Q: What is the target?

A: A serine proteinase inhibitor of the SSI family, from Streptomycetaceae. The sequence may cover just one domain.

Q: Here are the starting sequences.

Target: MNRKTAAALIASVVLAGLGTSSAAATGGGGETSLRLTITHPGADAAAPAASSTRSVVLSCDPPSGPHPKAAEACKDLDASEGKLERPTGTVCILIYAPVIAQAEGLWHGRPVSFKHTYGNDCELRAGTRSVFAF

Binder, a 74-residue minibinder: SELEKKLRRKAFAAFYKYRGYNKSEEDFKHFMKWLRRKLRPIFPKISKEEFDKLMDKWEKELLEKWKEWRRENQ

A model of the two together, with the target as the first chain:
């Protein structure tokens, strides 16, 4: 009886200690979920199918979803503190072939709404690293 | 000047590679805005005032060439 009672008291103190460590109740960073869209506008009025659009969803914490480089994209967003642009300084060929990049959703619970037209695919990659690499 | 001639050559070469396939004058204006942004750092020895003056002049010339090309390719 005394050994069982002593063990129960020690277990109770340990359980009380664990109960006060409700750090999970304070919550971590908010949700990250972005719909990313790349649009190539058509260049020729006579070719109405020239325009193309593709989208993926990027989730972070942990990196997931259909984005082919989700882990790298999440790291790049963290490095830029949620900004879609983090330029590399890559020098791109001087050819104008516009591409529209859009992002809508949440980064760590904060709303994101981004739309930018890059002069070509090289500039998109140089300006956004892995985030729009799909 | 030689710098001016080099700047003009690059601007007009970029226009001909662009080929005016965009459907609107707004698209042409976006092209010219992009072009100025790309060319400015390549020519740091041309003052901002002279650069803008040259590009304003050439934008007018290139707009007329774009309109002519568009009429011929409708």
């Amino acid at each position: 009886m005394n050994r069982k009672t002593a063990a129960a008291l020690i277990a109770s103190v340990v359980l009380a200690g664990l109960g006060t460590s409700s750090a999970a109740a304070t919550g971590g960073g908010g949700e990250t979920s972005l719909r990313l869209t790349i649009t190539h506008p058509g260049a020729d009025a006579a070719a109405p199918a020239a325009s193309s659009t593709r989208s993926v969803v990027l989730s972070c914490d942990p990196p997931s979803g259909p984005h082919p480089k989700a882990a790298e994209a999440c790291k790049d967003l963290d490095a830029s503190e949620g900004k879609l642009e983090r330029p590399t300084g890559t020098v791109c060929i001087l050819i104008y072939a516009p591409v529209i990049a859009q992002a809508e959703g949440l980064w760590h619970g904060r709303p994101v709404s981004f739309k930018h037209t890059y002069g070509n695919d090289c500039e998109l990659r140089a300006g956004t690293r892995s985030v729009f690499a799909f | 000047s030689e710098l001016e001639k080099k700047l003009r050559r690059k601007a007009f070469a970029a226009f001909y590679k662009y080929r005016g396939y965009n459907k609107s004058e707004e698209d042409f204006k976006h092209f010219m805005k992009w072009l100025r942004r790309k060319l400015r750092p390549i020519f740091p020895k041309i003052s901002k005032e002279e650069f803008d003056k040259l590009m304003d002049k050439w934008e007018k010339e290139l707009l007329e060439k774009w309109k002519e090309w568009r009429r011929e390719n409708q």

Where is the site?

A: Mostly on target loops: P41 to D44, C92 to P98, and G119, with T117 on a strand and E123 on a helix. The structures and effects described here come from a model, so they are plausible but unverified predictions. Each step mutates the template, the best binder so far.

Q: Binder R19, in helix 1, has no steady target contact. True or false: R19P would boost predicted affinity.

A: False; it drops sharply, and the model cannot place the binder reliably. Proline probably disrupts the helix.

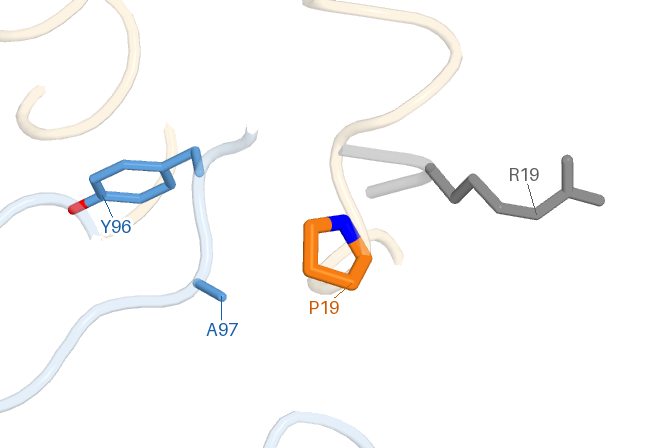
R19P laid onto the earlier pose near target Y96 and A97, with the old side chain gray, the new one orange and target residues blue. Each close-up shows one of several predicted models, with close polar atoms joined by dashes; the discussion ignores those that don't recur across predictions.

Q: F31, in helix 2, rests against target Y96. Would F31Y be a stronger or weaker candidate?

A: Neither; the predictions are about equal, so the template stays. The ring still meets target Y96, apparently with room for a hydroxyl.

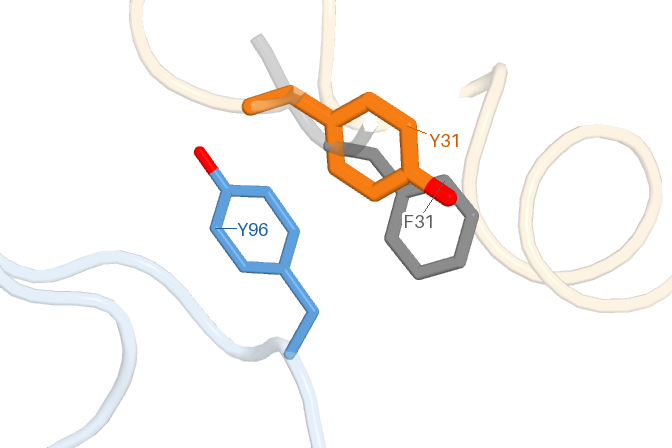
F31Y beside target Y96.

Q: W34, in helix 2, contacts target L94, I95, Y96 and G119 and hydrogen-bonds to E123. Does W34I cost any predicted binding?

A: Yes, a great deal, and no reliable pose remains. Isoleucine likely cannot replace the broad ring or its hydrogen-bonding NH.

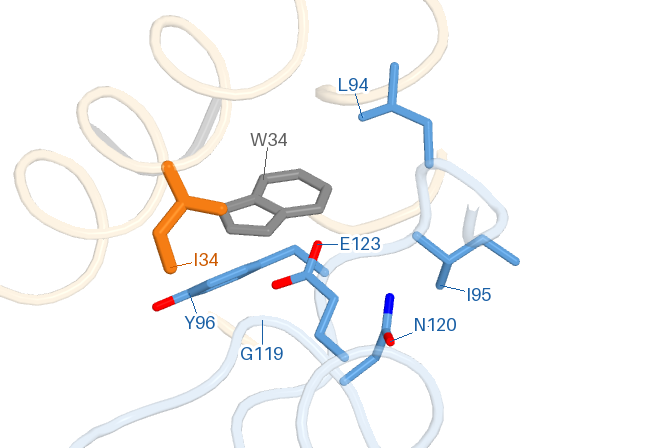
W34I laid onto the earlier pose near target L94, I95, Y96 and E123.

Q: Y21, in helix 1, lies against target A43. True or false: Y21K would raise predicted affinity.

A: False; it falls, and the pose becomes uncertain. A flexible, charged chain may cover this surface less well than a ring.

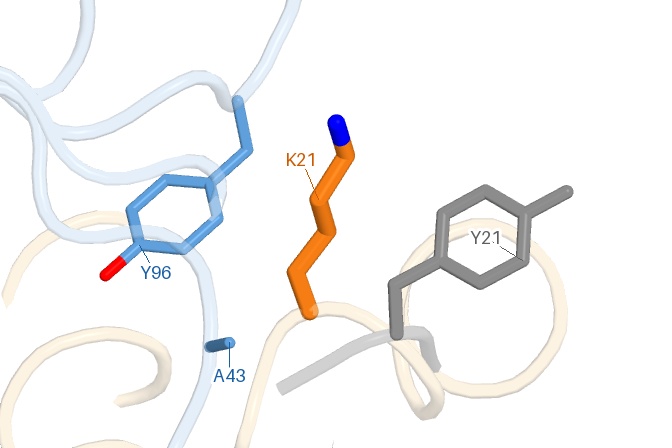
Y21K near target A43 and Y96.

Q: W69, in helix 3, makes no consistent target contact. Would W69Y be stronger or weaker?

A: Much stronger, the model suggests, and it becomes the template. Y69 only grazes target D44 and A45, while binder K23 loses target A43. These contacts don't explain so large a gain.

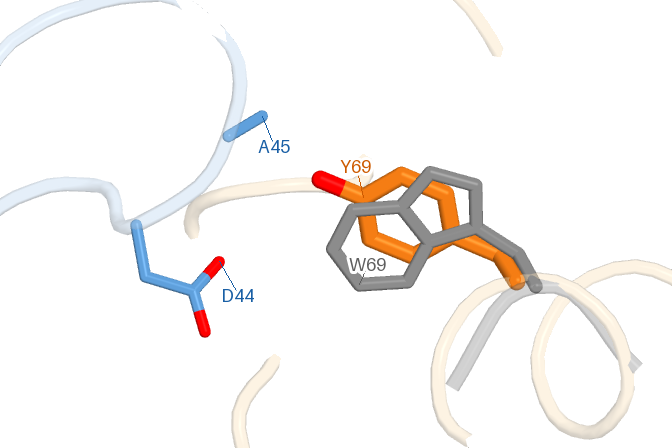
W69Y near target D44 and A45, with the old binder laid onto the new pose.

Q: R37, in helix 2, forms a salt bridge with target E123. Does R37S cost anything?

A: No; predicted binding holds, and the template is unchanged. The bridge goes, but may be dispensable because binder K38 also pairs with target E123.

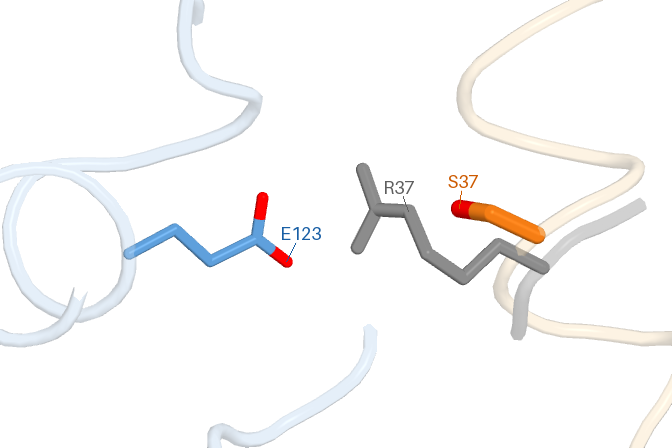
R37S near target E123.

Q: Y21 now contacts target G42, A43, Y96, A97 and P98. True or false: Y21F would improve predicted affinity.

A: False; it falls steeply. F21 has no steady contact, and binder G20, K23 and R70 lose polar links to target P41 and D44. The hydroxyl seems to matter, though no hydrogen bond from it appears to explain why.

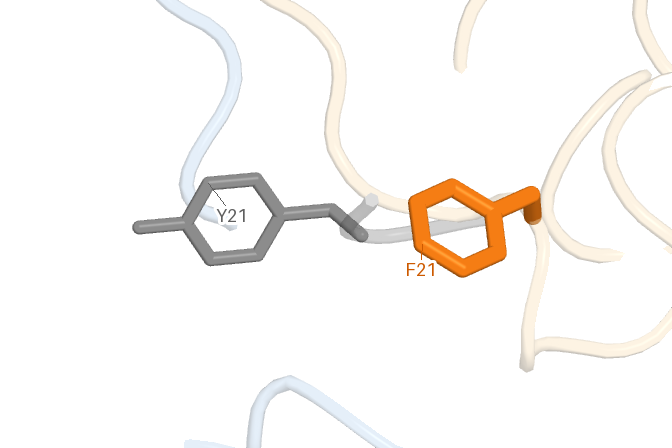
Y21F, with the old binder laid onto the new pose and no target residue close enough to draw.

Q: Back at F31, against target Y96, would F31W be stronger or weaker?

A: Far weaker, by prediction. W31 still meets target Y96 and new contacts form elsewhere, but binder Y18 loses target I95 and binder Y21 loses target A97. The larger ring may nudge its neighbours away.

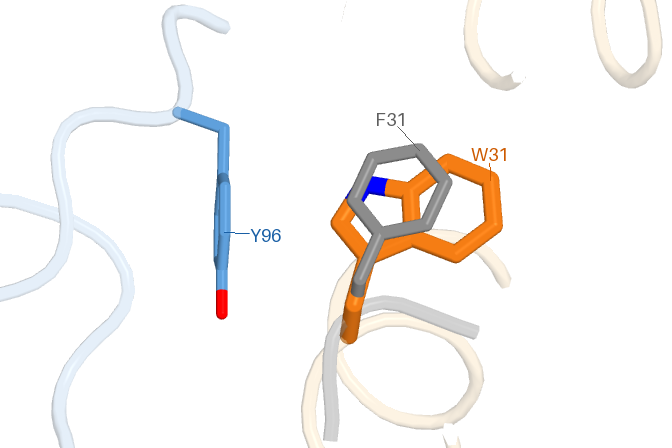
F31W beside target Y96.

Q: Y18, in helix 1, sits against target I95 and Y96. Does Y18A cost binding?

A: No; the prediction is about level, and the template keeps Y18. Alanine still reaches target Y96, so the ring appears optional here.

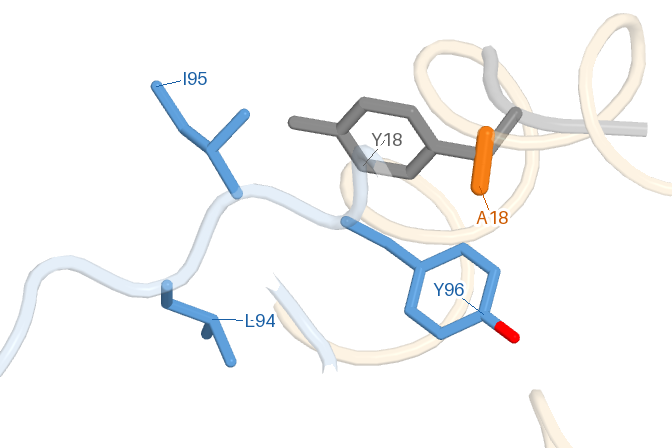
Y18A near target L94, I95 and Y96.

Q: N22, in the loop after helix 1, brushes target Y96. True or false: N22D would boost predicted affinity.

A: False; it drops heavily. The binder shifts, D22 skims target A43 and D44, and binder G20 loses its backbone hydrogen bond to that D44. Repulsion between the aspartates is a plausible cause.

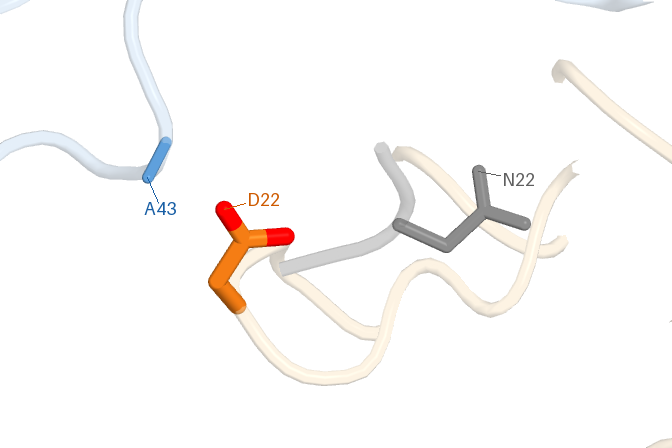
N22D near target A43, with the old binder laid onto the new pose.

Q: A14, in helix 1, has no lasting target contact. Would A14T be stronger or weaker?

A: Stronger, the model says, and it joins W69Y in the template. T14 lightly touches target L94, and binder K23 regains target A43. The extra bulk may fill a little space beside the leucine.

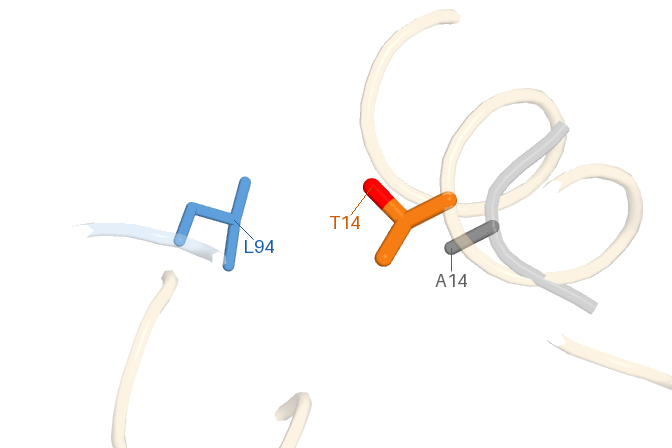
A14T near target L94.

Q: K38, in helix 2, lies along target L94, hydrogen-bonds to the C92 backbone and pairs with E123. Does K38L cost binding?

A: Yes, the predicted loss is large. Leucine keeps the contact with target L94 but neither polar link, suggesting that lysine's charged tip matters.

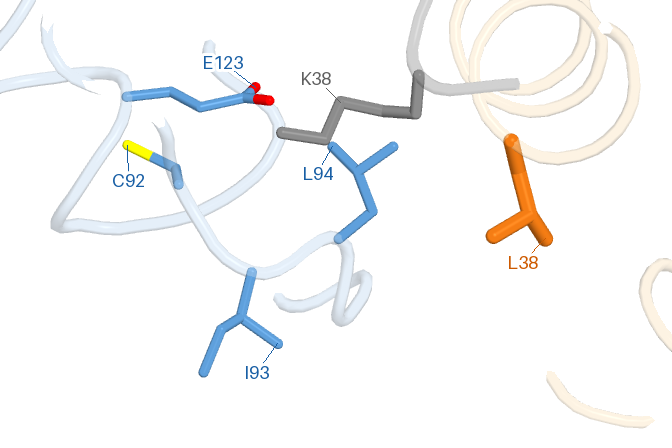
K38L near target C92, L94 and E123.

Q: Again at Y18, against target I95 and Y96, true or false: Y18D would raise predicted affinity.

A: False; it plunges, leaving no dependable pose. Placing a charge against these largely nonpolar side chains is probably costly.

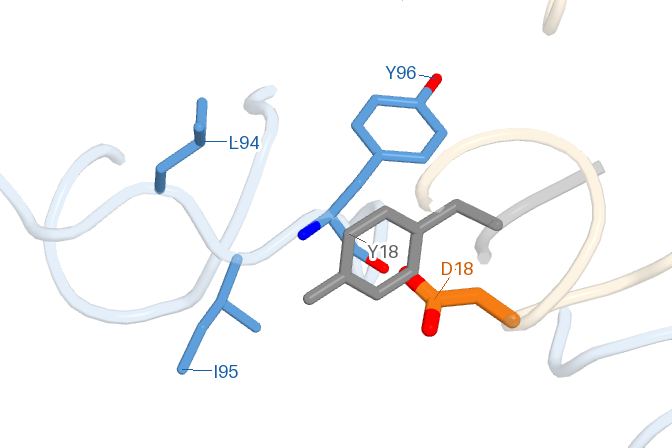
Y18D laid onto the earlier pose near target L94, I95 and Y96.

Q: K38 contacts target C92, L94 and E123. Would K38P be stronger or weaker?

A: Much weaker in the model. Like leucine, proline keeps only the contact with target L94, and it may also distort the helix.

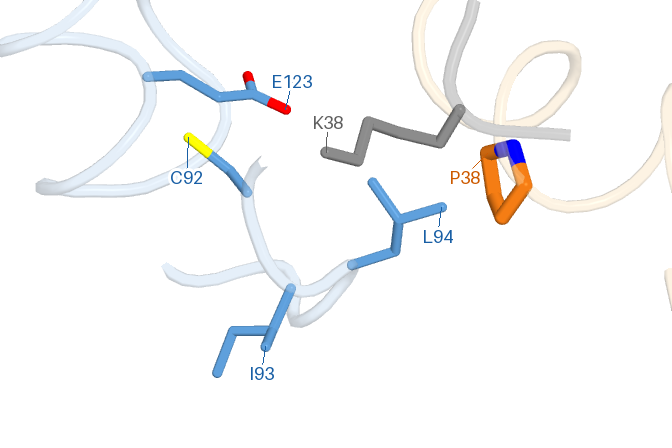
K38P near target C92, L94 and E123.

Q: With T14 in the template, F31 still meets target Y96. Does F31W cost binding here?

A: Yes, again a large predicted loss. W31 keeps that contact, but binder Y21 once more loses target A97, consistent with crowding.

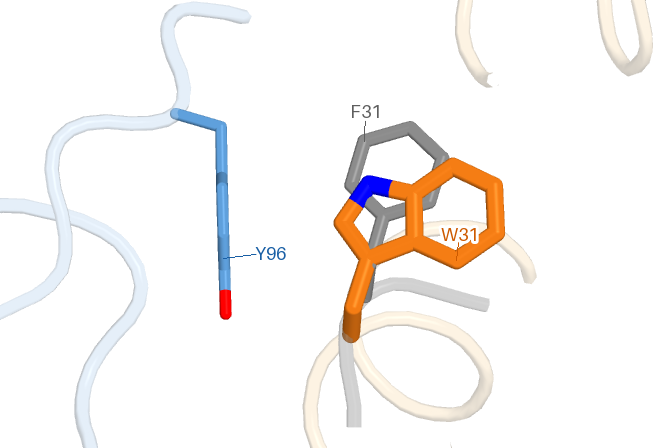
F31W beside target Y96.

Q: True or false: Y18T, at the position touching target I95 and Y96, would improve predicted affinity.

A: False; it declines sharply. T18 touches only target Y96, as alanine did, so contacts don't explain the difference. Threonine's polarity or its poorer fit in helices may, though alanine was tried on an earlier template.

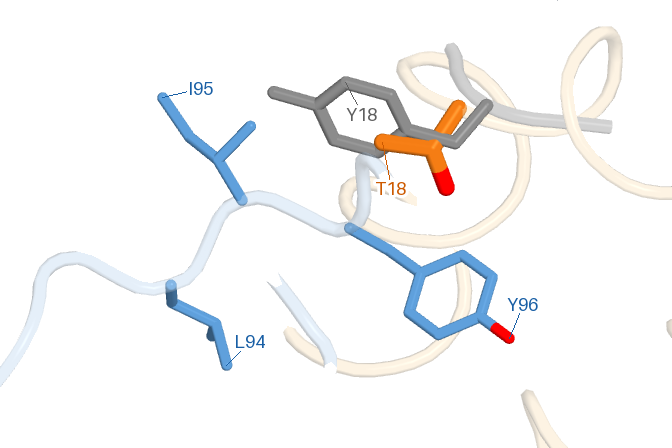
Y18T near target L94, I95 and Y96.

Q: H30, in helix 2, contacts target Y96 and T117, hydrogen-bonding to the former and to the latter's backbone. Would H30I be stronger or weaker?

A: Stronger, by prediction, so the template takes it. I30 keeps only the contact with target T117. Perhaps nonpolar packing there is worth more than hydrogen bonds that compete with water.

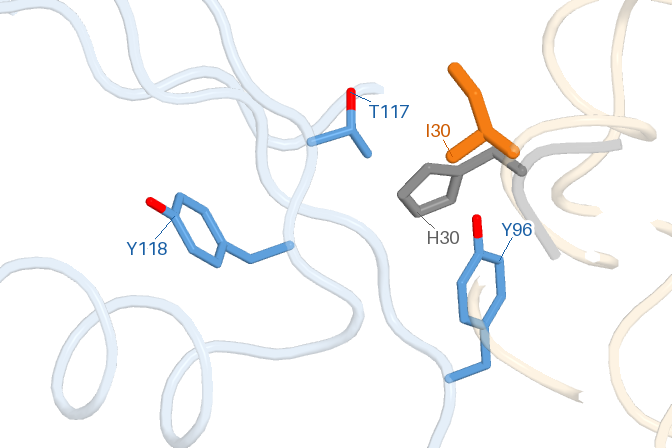
H30I near target Y96, T117 and Y118.

Q: Y18 still rests on target I95 and Y96. Does Y18H cost binding?

A: Yes, predicted binding falls, even though H18 keeps both contacts and adds a hydrogen bond to the target Y96 backbone. As with aspartate and threonine, a more polar residue seems unwelcome.

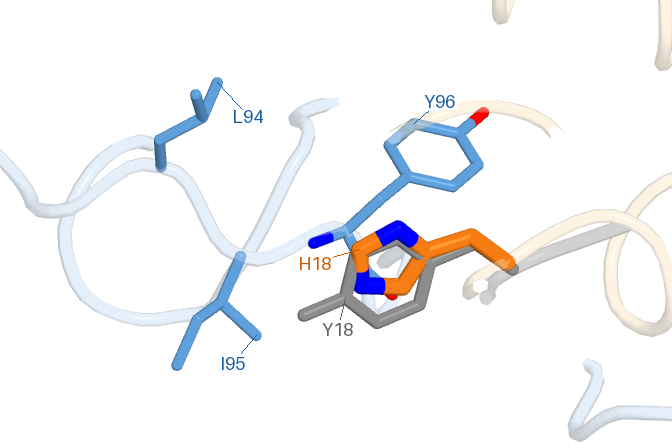
Y18H near target L94, I95 and Y96.

Q: K10, in helix 1, leans on target L94. True or false: K10G would boost predicted affinity.

A: False; it goes down. The contact disappears, and glycine may also loosen the helix.

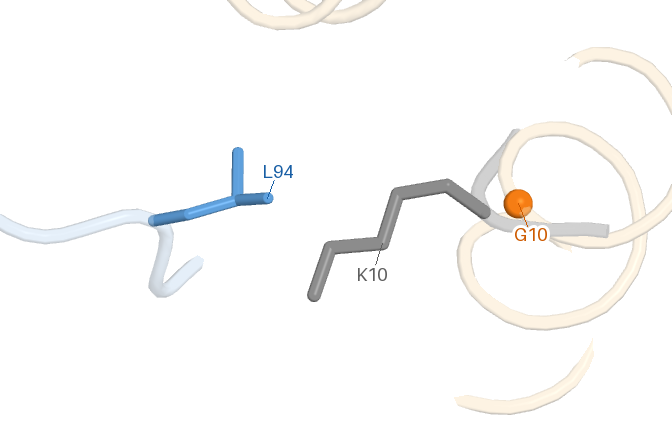
K10G near target L94.

Q: Which design is best overall?

A: The one carrying W69Y, A14T and H30I. It is predicted to bind far better than the start, with a confidently modelled interface.

Final sequence: SELEKKLRRKAFATFYKYRGYNKSEEDFKIFMKWLRRKLRPIFPKISKEEFDKLMDKWEKELLEKWKEYRRENQ

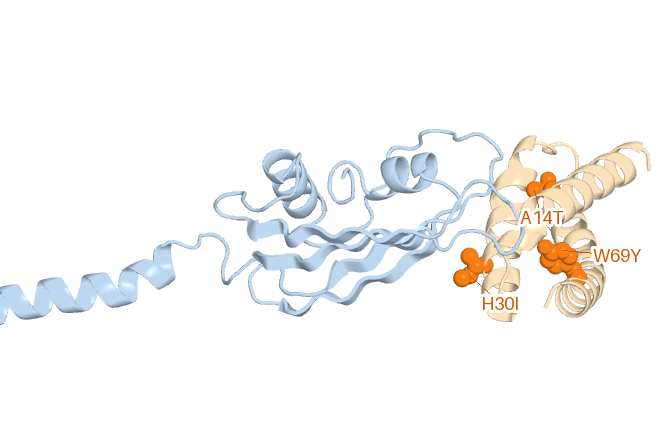
The final complex, with the target pale blue, the binder pale orange and side chains that differ from the start as orange spheres.

Q: What does this target want from a binder?

A: The predictions favor covering target L94 to Y96, with polar links on either side. On the binder, that means W34 spanning the patch, phenylalanine or tyrosine at 31, and K38 reaching target C92 and E123. Y21 lies between the target loops, while binder G20, K23 and R70 link to the loop from P41 to D44.

They also favor K10 and T14 near target L94, isoleucine at 30 against target T117, and tyrosine at 69, for unclear reasons. Binder position 18 suits tyrosine and, on an earlier template, tolerates alanine; R37 appears replaceable.

They disfavor proline at 19 or 38, glycine at 10, tryptophan at 31, aspartate at 22, and aspartate, threonine or histidine at 18. Every tested replacement of Y21, W34 or K38 lowers predicted binding, even one as modest as Y21F.